# Mutating a nanobody against an Emticicia Crp/Fnr regulator

This site on a Crp/Fnr family transcriptional regulator from Emticicia mixes aromatic and aliphatic side chains, mostly on helices, with lysines, glutamines and backbone polar groups. A binder has to cover the greasy surface without stranding the polar groups among it. A model of the complex supplies every structure and binding outcome here; none is measured.

Target sequence: MLPEYENYLQFILKLSPLSQESINALVPFLHQRTFSRKDFLVLQGNVSDELHFIISGSVREYFEDANANEINTWFGFENAIAISTHSFFSQKPSLTHIQALEDTRTIVLKYDDIQQLYGRFHEIERLGRIITEQYLVQIEEMKIILQTLTARQRYQYLLQHKPEFVQRIPLKYLASFLGIKLETLSRVRGQKD

Starting nanobody: QVQLVESGGGLVQAGGSLRLSCAASGFTFNILTMAWYRQAPGKEREWVAAIYVASGITRYADSVKGRFTISRDNAKNTVYLQMNSLKPEDTAVYYCNVLVLPFFFNPFDYWGQGTQVTVSA

Predicted complex (target, then binder):
């Protein structure tokens, strides 16, 4: 078994228990992909049937607003699952792009393969449900953060909980993700702790 | 700020029991999984037991099945490891581990400082 698949399996076992039977059924469907910086994992307007576990590297998810401004909605690093949620689950054209921010390697699962596994293995379907429930919770928390915290509080929240966002993501992208102007974030970041 | 406070380690004779605890505080996201790992001198850190918070399901390494029990106090975010029928081979530093998922699939692990368990023959 490839070391990357072993790391993937060890990680998903942290999320939900899987029997050896379930693991053995999953492994044949795993594929590896590589992306250079600025390559797209998902293009807006295309149907996405791929789920990407990030082995190494980083990605951003974004869309363009009416004025062609890029609005970042999510960032993913190692051990994150990159997925165009709307497109993947509805099989309609993606509302967003997912783009590599650096050289990125992923383990890929296809939508149809995951649906087949869900139909056969309760443990794999439970894993999918747990992941989806955690995604929903985090979206709600981010929505509240954007609606209730000051610029300084939003930035401090990132420093406390996701320091790699501050370290690895250009300030411009981070500002759009937090829903504040770049100038505001630059001023807050320039203040000492 | 996030803190993991471990306690309950010590010296015990073979066949004896110890109960480890790890109090988790300062988390602003839901905890997904709480686990115990151990590292014996000269060996790699190894997984011992886990509890999956949402389901309540527990899992154990084969070497400890039937002897160790992991449990959780939901109200206090505290995880316990009840270790019975201890063997000299269980001698190790035991580490608490907590997995959170604070921004959609950007998981993060927290580790305690470890507590020493020594089992004498």
């Amino acid at each position: 078994m490839l070391p990357e698949y072993e790391n993937y399996l060890q990680f998903i076992l942290k999320l939900s228990p899987l029997s050896q039977e379930s693991i053995n059924a999953l492994v044949p469907f795993l594929h590896q992909r590589t992306f250079s910086r600025k390559d797209f994992l998902v293009l807006q307007g295309n149907v996405s049937d791929e789920l990407h576990f990030i082995i190494s590297g980083s990605v951003r998810e974004y869309f363009e607003d009416a004025n062609a401004n890029e609005i970042n909605t999510w960032f993913g690093f190692e051990n994150a699952i990159a997925i165009s949620t709307h497109s993947f689950f509805s099989q309609k054209p993606s509302l967003t792009h997912i783009q590599a921010l650096e050289d990125t390697r992923t383990i890929v699962l296809k939508y149809d393969d995951i649906q087949q596994l869900y139909g056969r293995f309760h443990e794999i379907e439970r894993l999918g449900r747990i992941i989806t429930e955690q995604y929903l919770v985090q979206i709600e928390e981010m929505k509240i953060i954007l609606q209730t915290l000051t610029a300084r509080q939003r930035y401090q929240y990132l420093l406390q909980h996701k320091p790699e966002f501050v370290q690895r993501i250009p300030l411009k992208y981070l500002a759009s993700f937090l829903g504040i102007k770049l100038e505001t974030l630059s001023r807050v970041r320039g203040q000492k702790d | 700020q996030v803190q993991l406070v471990e306690s309950g380690g010590g010296l015990v004779q073979a066949g004896g029991s110890l109960r480890l605890s790890c109090a988790a505080s300062g988390f602003t996201f839901n905890i997904l999984t709480m686990a115990w790992y151990r590292q014996a001198p000269g060996k790699e850190r190894e997984w011992v037991a886990a509890i999956y918070v949402a389901s309540g399901i527990t899992r154990y390494a084969d070497s400890v099945k039937g002897r160790f029990t992991i449990s959780r106090d939901n109200a206090k975010n505290t995880v316990y490891l009840q270790m019975n029928s201890l063997k000299p081979e269980d001698t190790a530093v035991y580490y608490c581990n907590v997995l959170v998922l604070p921004f959609f699939f950007n998981p993060f692990d927290y580790w305690g400082q470890g507590t020493q368990v020594t089992v004498s023959a």

Numbering runs sequentially along each chain, without an antibody scheme. Each step mutates the working design, meaning the best nanobody so far, and is compared with it.

## Step 1: N30D+Y52F+P107L

Against the starting design, N30D+Y52F+P107L is predicted to be weaker. In the parent, N30 (CDR1) has no steady partner, Y52 (CDR2) lies along target K14 to P17 and hydrogen-bonds to the L13 backbone, and P107 (CDR3) touches target F11 and N79. The variant has no reliable pose, and blame cannot be divided among the mutations.

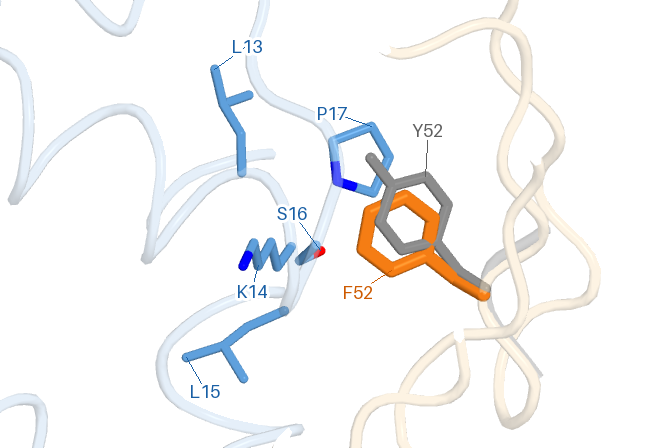
Y52F overlaid on the earlier pose, with the old side chain gray, the new one orange and target L13 to P17 blue. Only one of the repeated predictions is pictured each time, with dashes for its possible hydrogen bonds; the text counts only contacts that most of the models share.

## Step 2: Y52H+I57T

If tested, Y52H+I57T is expected to come out behind the working design. Both CDR2 residues originally rest on target P17, and both replacements are smaller and more polar. Poorer cover of the proline is a plausible cause, though the variant's placement is too uncertain to tell.

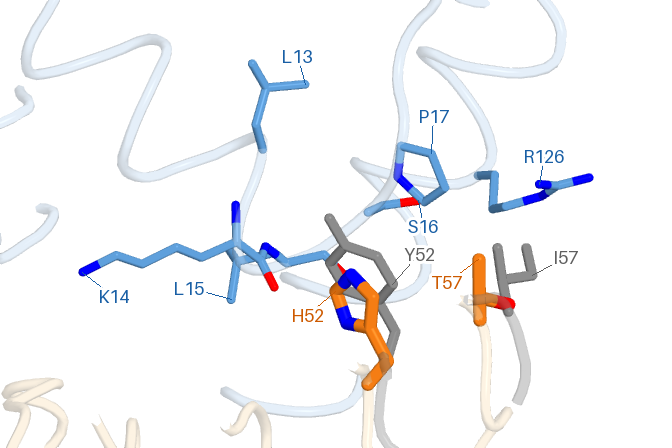
Y52H+I57T with target L13 to P17 and R126.

## Step 3: N30I

With N30I, predicted binding strength shrinks. The model cannot settle on a pose, although the asparagine has no lasting target contact to lose. The contacts do not explain this result.

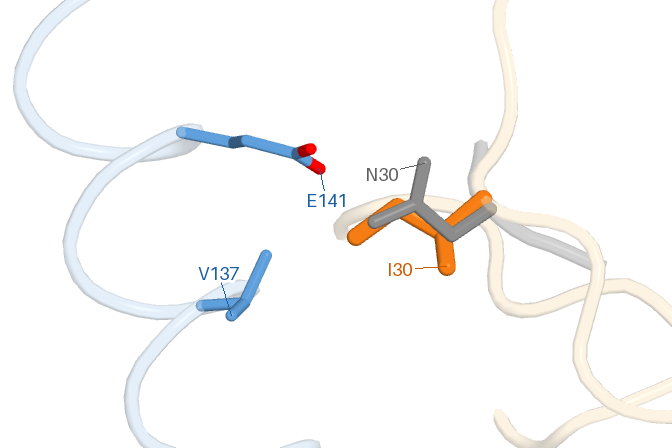
N30I with target V137 and E141.

## Step 4: F29G+N106E

The computed change in binding for F29G+N106E is a decrease, with no dependable pose. Glycine removes a CDR1 ring that lies against target E141, Y157 and H161. In CDR3, N106 hydrogen-bonds to the backbone of target F75 and F77, and glutamate, unlike an amide, cannot donate such bonds. Either loss could matter.

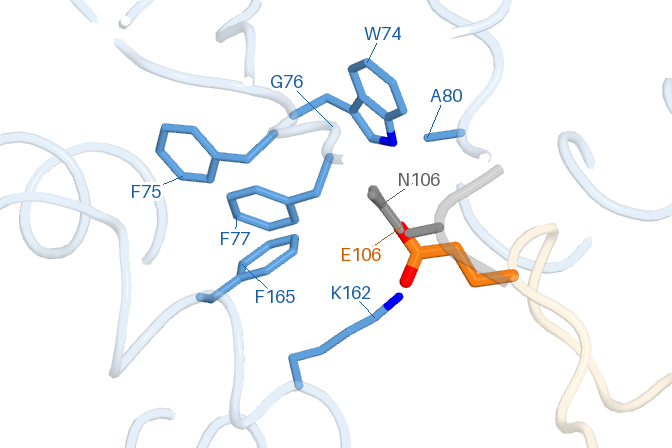
N106E with target W74 to F77 and K162.

## Step 5: L32S+F105W

L32S+F105W is predicted to bind less avidly than the working design. Serine shortens the CDR1 side chain resting on target Q134, while tryptophan enlarges a CDR3 ring set against target A80, I81, I131 and Y135. Lost packing or crowding might be why no convincing pose emerges.

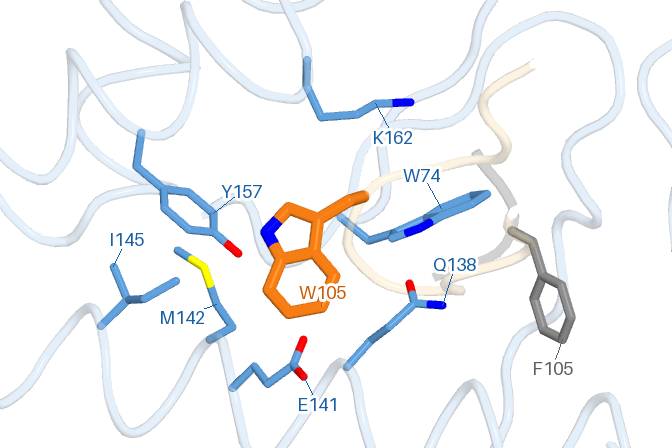
F105W overlaid on the earlier pose, with target W74, Q138, M142 and Y157.

## Step 6: D109L

Versus the working design, D109L is predicted to be the weaker binder. D109 in CDR3 forms a salt bridge with target K14, which leucine cannot replace. The variant's pose is unresolved, but this lone mutation suggests that the charge pair helps anchor the loop. The starting design stays in place.

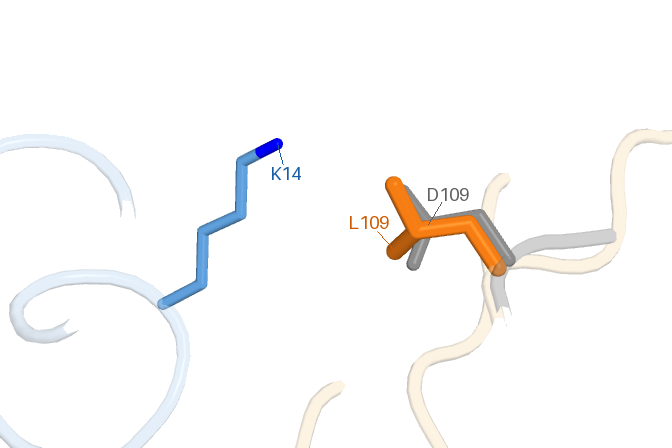
D109L with target K14.

## Step 7: P102D

Against the working design, P102D is predicted to be stronger, and it is carried forward. The CDR3 proline leans on target K162. Aspartate instead makes a backbone hydrogen bond to target Q138, and binder F104 picks up target F165. Removing the proline ring frees a backbone NH and may let the loop seat better.

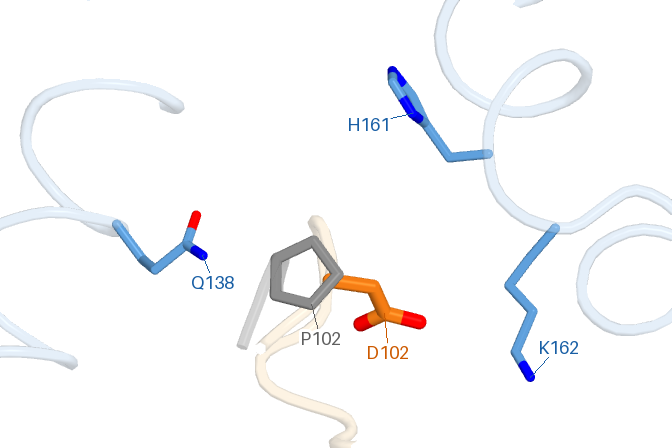
P102D with target Q138, H161 and K162.

## Step 8: F103I

If tested, F103I is expected to come out level with the working design, so it is not kept. The CDR3 phenylalanine reaches target M142, Y157, L158 and F177, whereas isoleucine meets I145 and Y157. Binder L99 gains target F11, but D102 loses its bond to target Q138. Gains and losses appear to cancel.

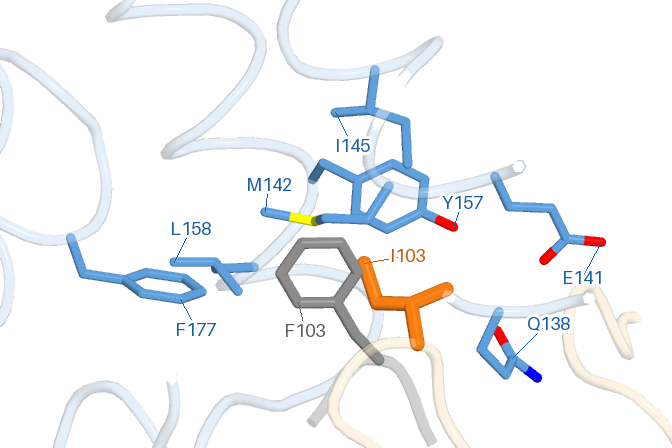
F103I with target M142, I145, Y157, L158 and F177.

## Step 9: P107F

With P107F, predicted binding strength grows, and the variant becomes the working design. Where proline touches target F11 and N79, the ring nestles among F11, L15, I81 and Y135, probably filling a hydrophobic pocket more completely. Binder L99 gains target L15 and L101 gains Y135, although binder F103 leaves target F177.

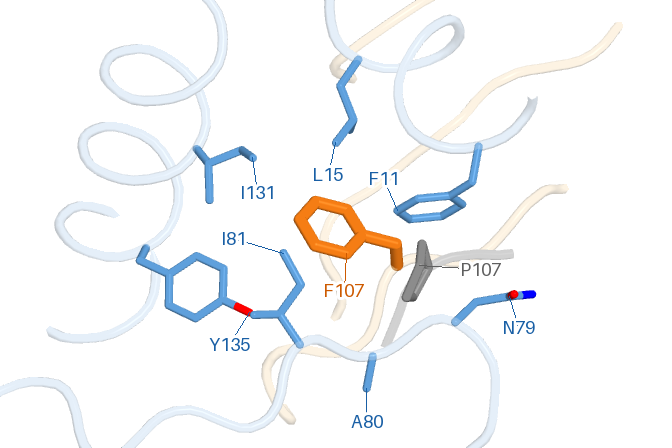
P107F with target F11, L15, N79, I81 and Y135.

## Step 10: T33M+F103Y+F104L

The computed change for T33M+F103Y+F104L is a large decrease in binding, with no trustworthy pose. Methionine lacks the hydroxyl with which T33 (CDR1) can bond to the target K14 backbone. Tyrosine adds a hydroxyl near target M142, I145 and Y157. Leucine replaces a CDR3 ring lodged against target L158, K162, F165 and F177. Any of these could contribute.

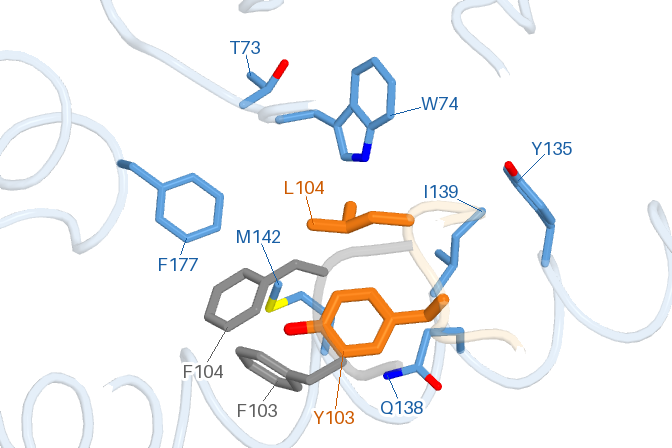
F103Y+F104L overlaid on the earlier pose, with target W74, Y135, M142 and F177.

## Step 11: A54P+F103I+N106Q

A54P+F103I+N106Q is predicted to bind more avidly than the working design, and all three mutations are kept. Proline gives a previously unengaged CDR2 position contacts with target I130 and Q134. I103 retains target M142, I145 and Y157. Q106 preserves the amide's bonds to the target F75 and F77 backbone and adds packing on K162.

Binder L101 also gains a backbone bond to target Q138, and F104 reaches target Y157, while binder R59 comes close to the like-charged target R126. F103I alone is neutral in step 8, which hints that the other two matter more, but neither is isolated.

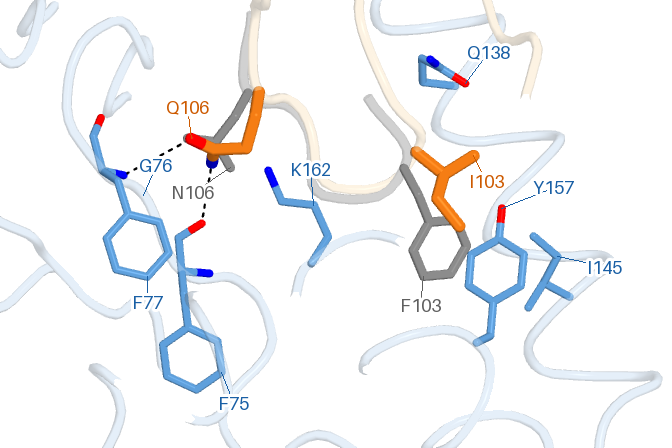
F103I+N106Q with target F75, F77, I145, Y157 and K162.

## Step 12: Y52F+L99M+F105N

Versus the working design, Y52F+L99M+F105N is expected to be the weaker binder. F52 keeps the packing but loses the bond to target L13. M99 in CDR3 trades target L15 for F11. F105 by now lies against target W74, Y135, Q138 and I139, of which asparagine keeps only Y135. A small polar residue in that largely hydrophobic spot is a plausible culprit.

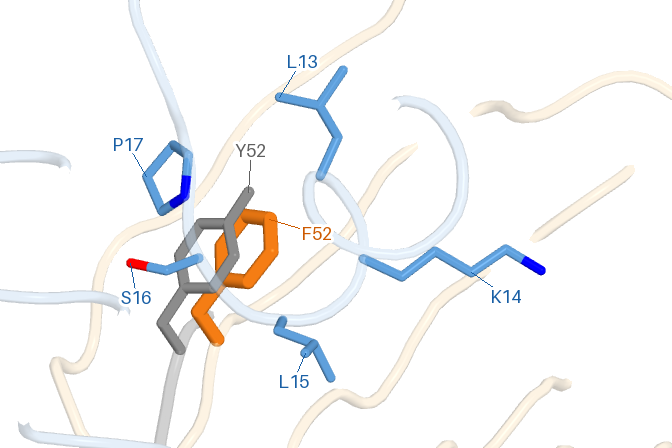
Y52F with target L13 to P17.

## Step 13: L32F+Y52S+L99F

Against the working design, L32F+Y52S+L99F is predicted to be weaker. F32 still meets target Q134, and F99 adds target F11 to K14 and L15. S52, however, holds only target P17. Binder T33, P54 and I57 lose contacts, while T28 and I31 gain some. Removing the ring at 52 may unseat this edge of the interface.

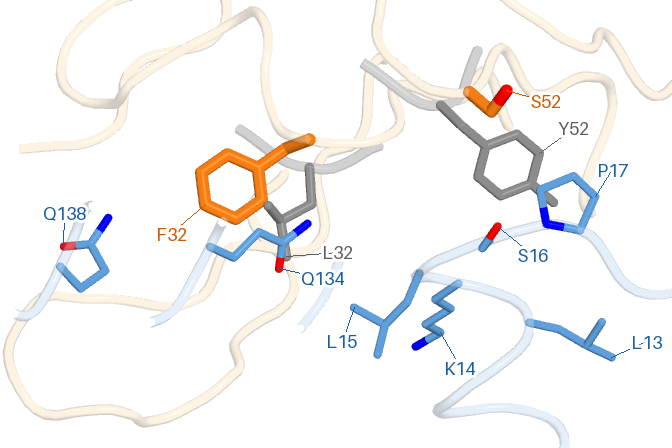
L32F+Y52S with target L13 to P17, Q134 and Q138.

## Step 14: Y52F+I103P+F105M

If tested, Y52F+I103P+F105M is expected to come out level with the working design, which stays unchanged. F52 again packs without the hydrogen bond, P103 keeps only target I145, and M105 matches all of the phenylalanine's partners. Binder D102 and Q106 lose bonds to target Q138 and F75, respectively. The tie suggests that the hydroxyl at 52 is dispensable and that 105 needs hydrophobic bulk more than a ring.

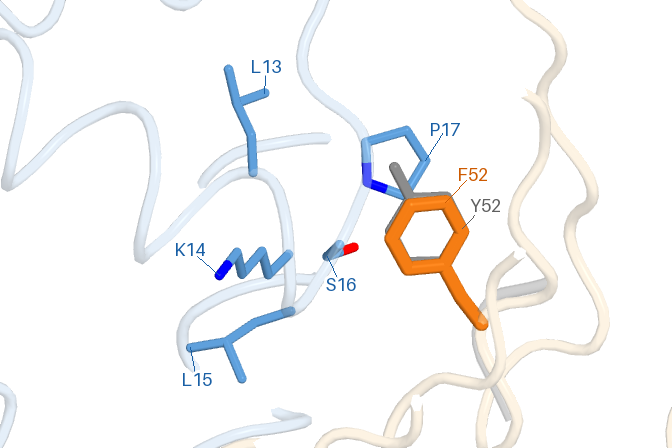
Y52F beside target L13 to P17.

## Step 15: T58I+L99F

With T58I+L99F, predicted binding strength grows, and both mutations are adopted. Position 58 in CDR2 has no steady target contact before or after. F99 adds target F11 to the leucine's K14 and L15, extending cover of the patch that binder F107 occupies. That is the likelier explanation, although an indirect effect of I58 remains possible. If F99 is responsible, its companion mutations in step 13 may mask the benefit.

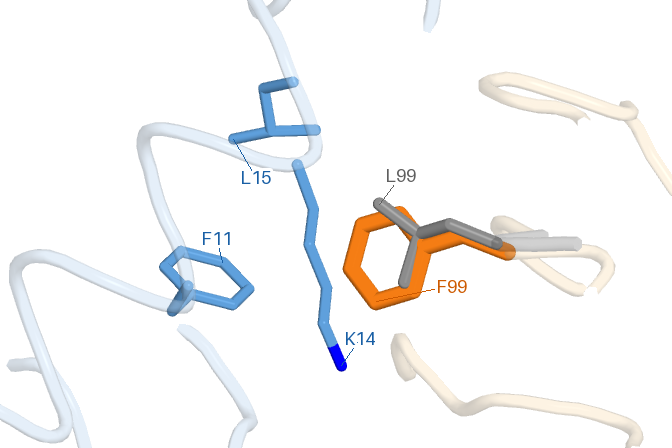
L99F with target F11, K14 and L15.

## Step 16: F108Y

The computed binding for F108Y is essentially unchanged, and the mutation is dropped. The CDR3 phenylalanine only grazes target K162, while tyrosine packs against it and adds a hydrogen bond. Bonding to a flexible lysine may gain little over water.

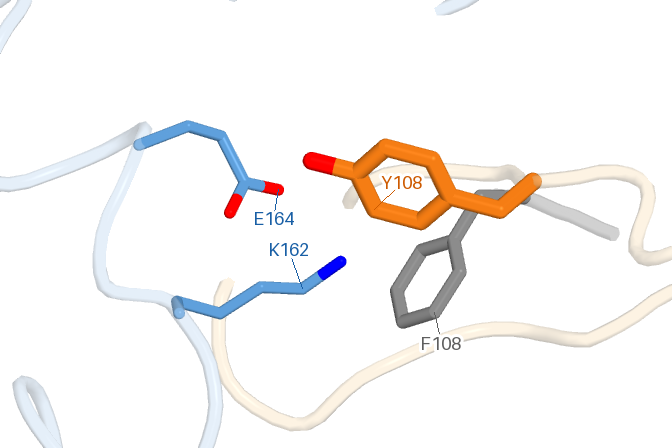
F108Y with target K162 and E164.

## Step 17: F29G

F29G is predicted to bind about as well as the working design, and is not kept. Glycine gives up target Y157 and H161 and merely brushes Q138. Binder T28 takes up target H161, and the backbone bond to target Q138 passes from D102 to I103, perhaps compensating. This points toward N106E as the problem in step 4, although the background differs.

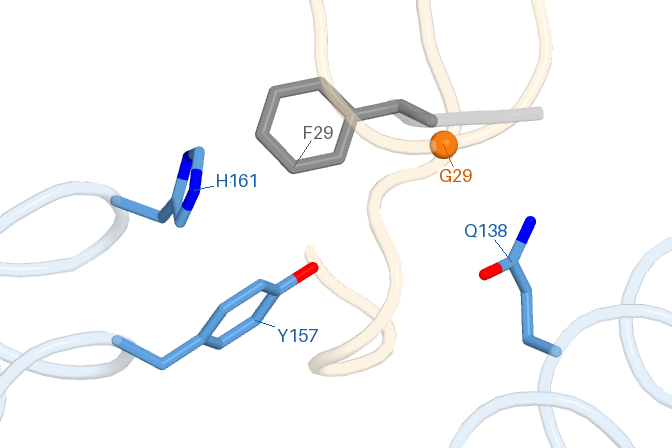
F29G with target Q138, Y157 and H161.

## The final design

The best design comes from step 15 and is predicted to bind far better than the start, with a confidently modelled interface. It carries A54P+T58I+L99F+P102D+F103I+N106Q+P107F.

Final sequence: QVQLVESGGGLVQAGGSLRLSCAASGFTFNILTMAWYRQAPGKEREWVAAIYVPSGIIRYADSVKGRFTISRDNAKNTVYLQMNSLKPEDTAVYYCNVFVLDIFFQFFDYWGQGTQVTVSA

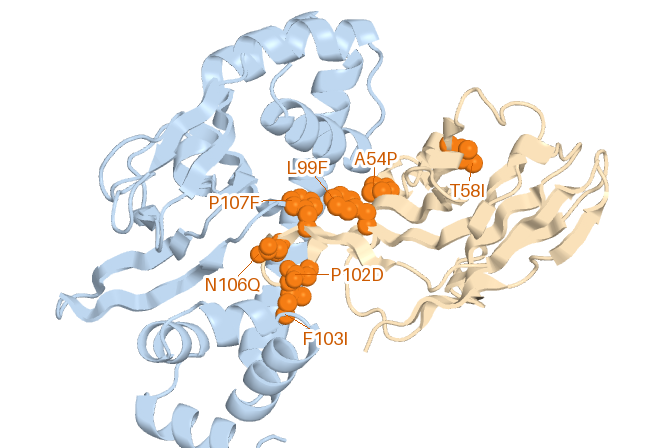
The final complex, with the target pale blue, the binder pale orange and side chains that differ from the start as orange spheres.

## What this target wants

The predictions favor a hydrophobic CDR3 supported by acidic residues. Phenylalanines at binder 107 and 99 cover target F11 and L15, with 107 the better supported. Binder F104 sits against target L158, F165 and F177. Position 105 appears to need a sizeable nonpolar residue, phenylalanine or methionine, against target W74, Y135 and I139, while 103 accepts smaller hydrophobes.

Binder D109 pairs with target K14, and in the final model D102 pairs with target K162 while bonding to Q138 through its backbone. An amide appears to suit 106. In CDR2, the predictions lean toward tyrosine or phenylalanine at 52, lying along target K14 to P17.

They disfavor leucine at 109 and isoleucine at 30. Combined mutations also warn, less firmly, against small polar residues at 52 or 105, glutamate at 106, and altering 33, 103 and 104 together.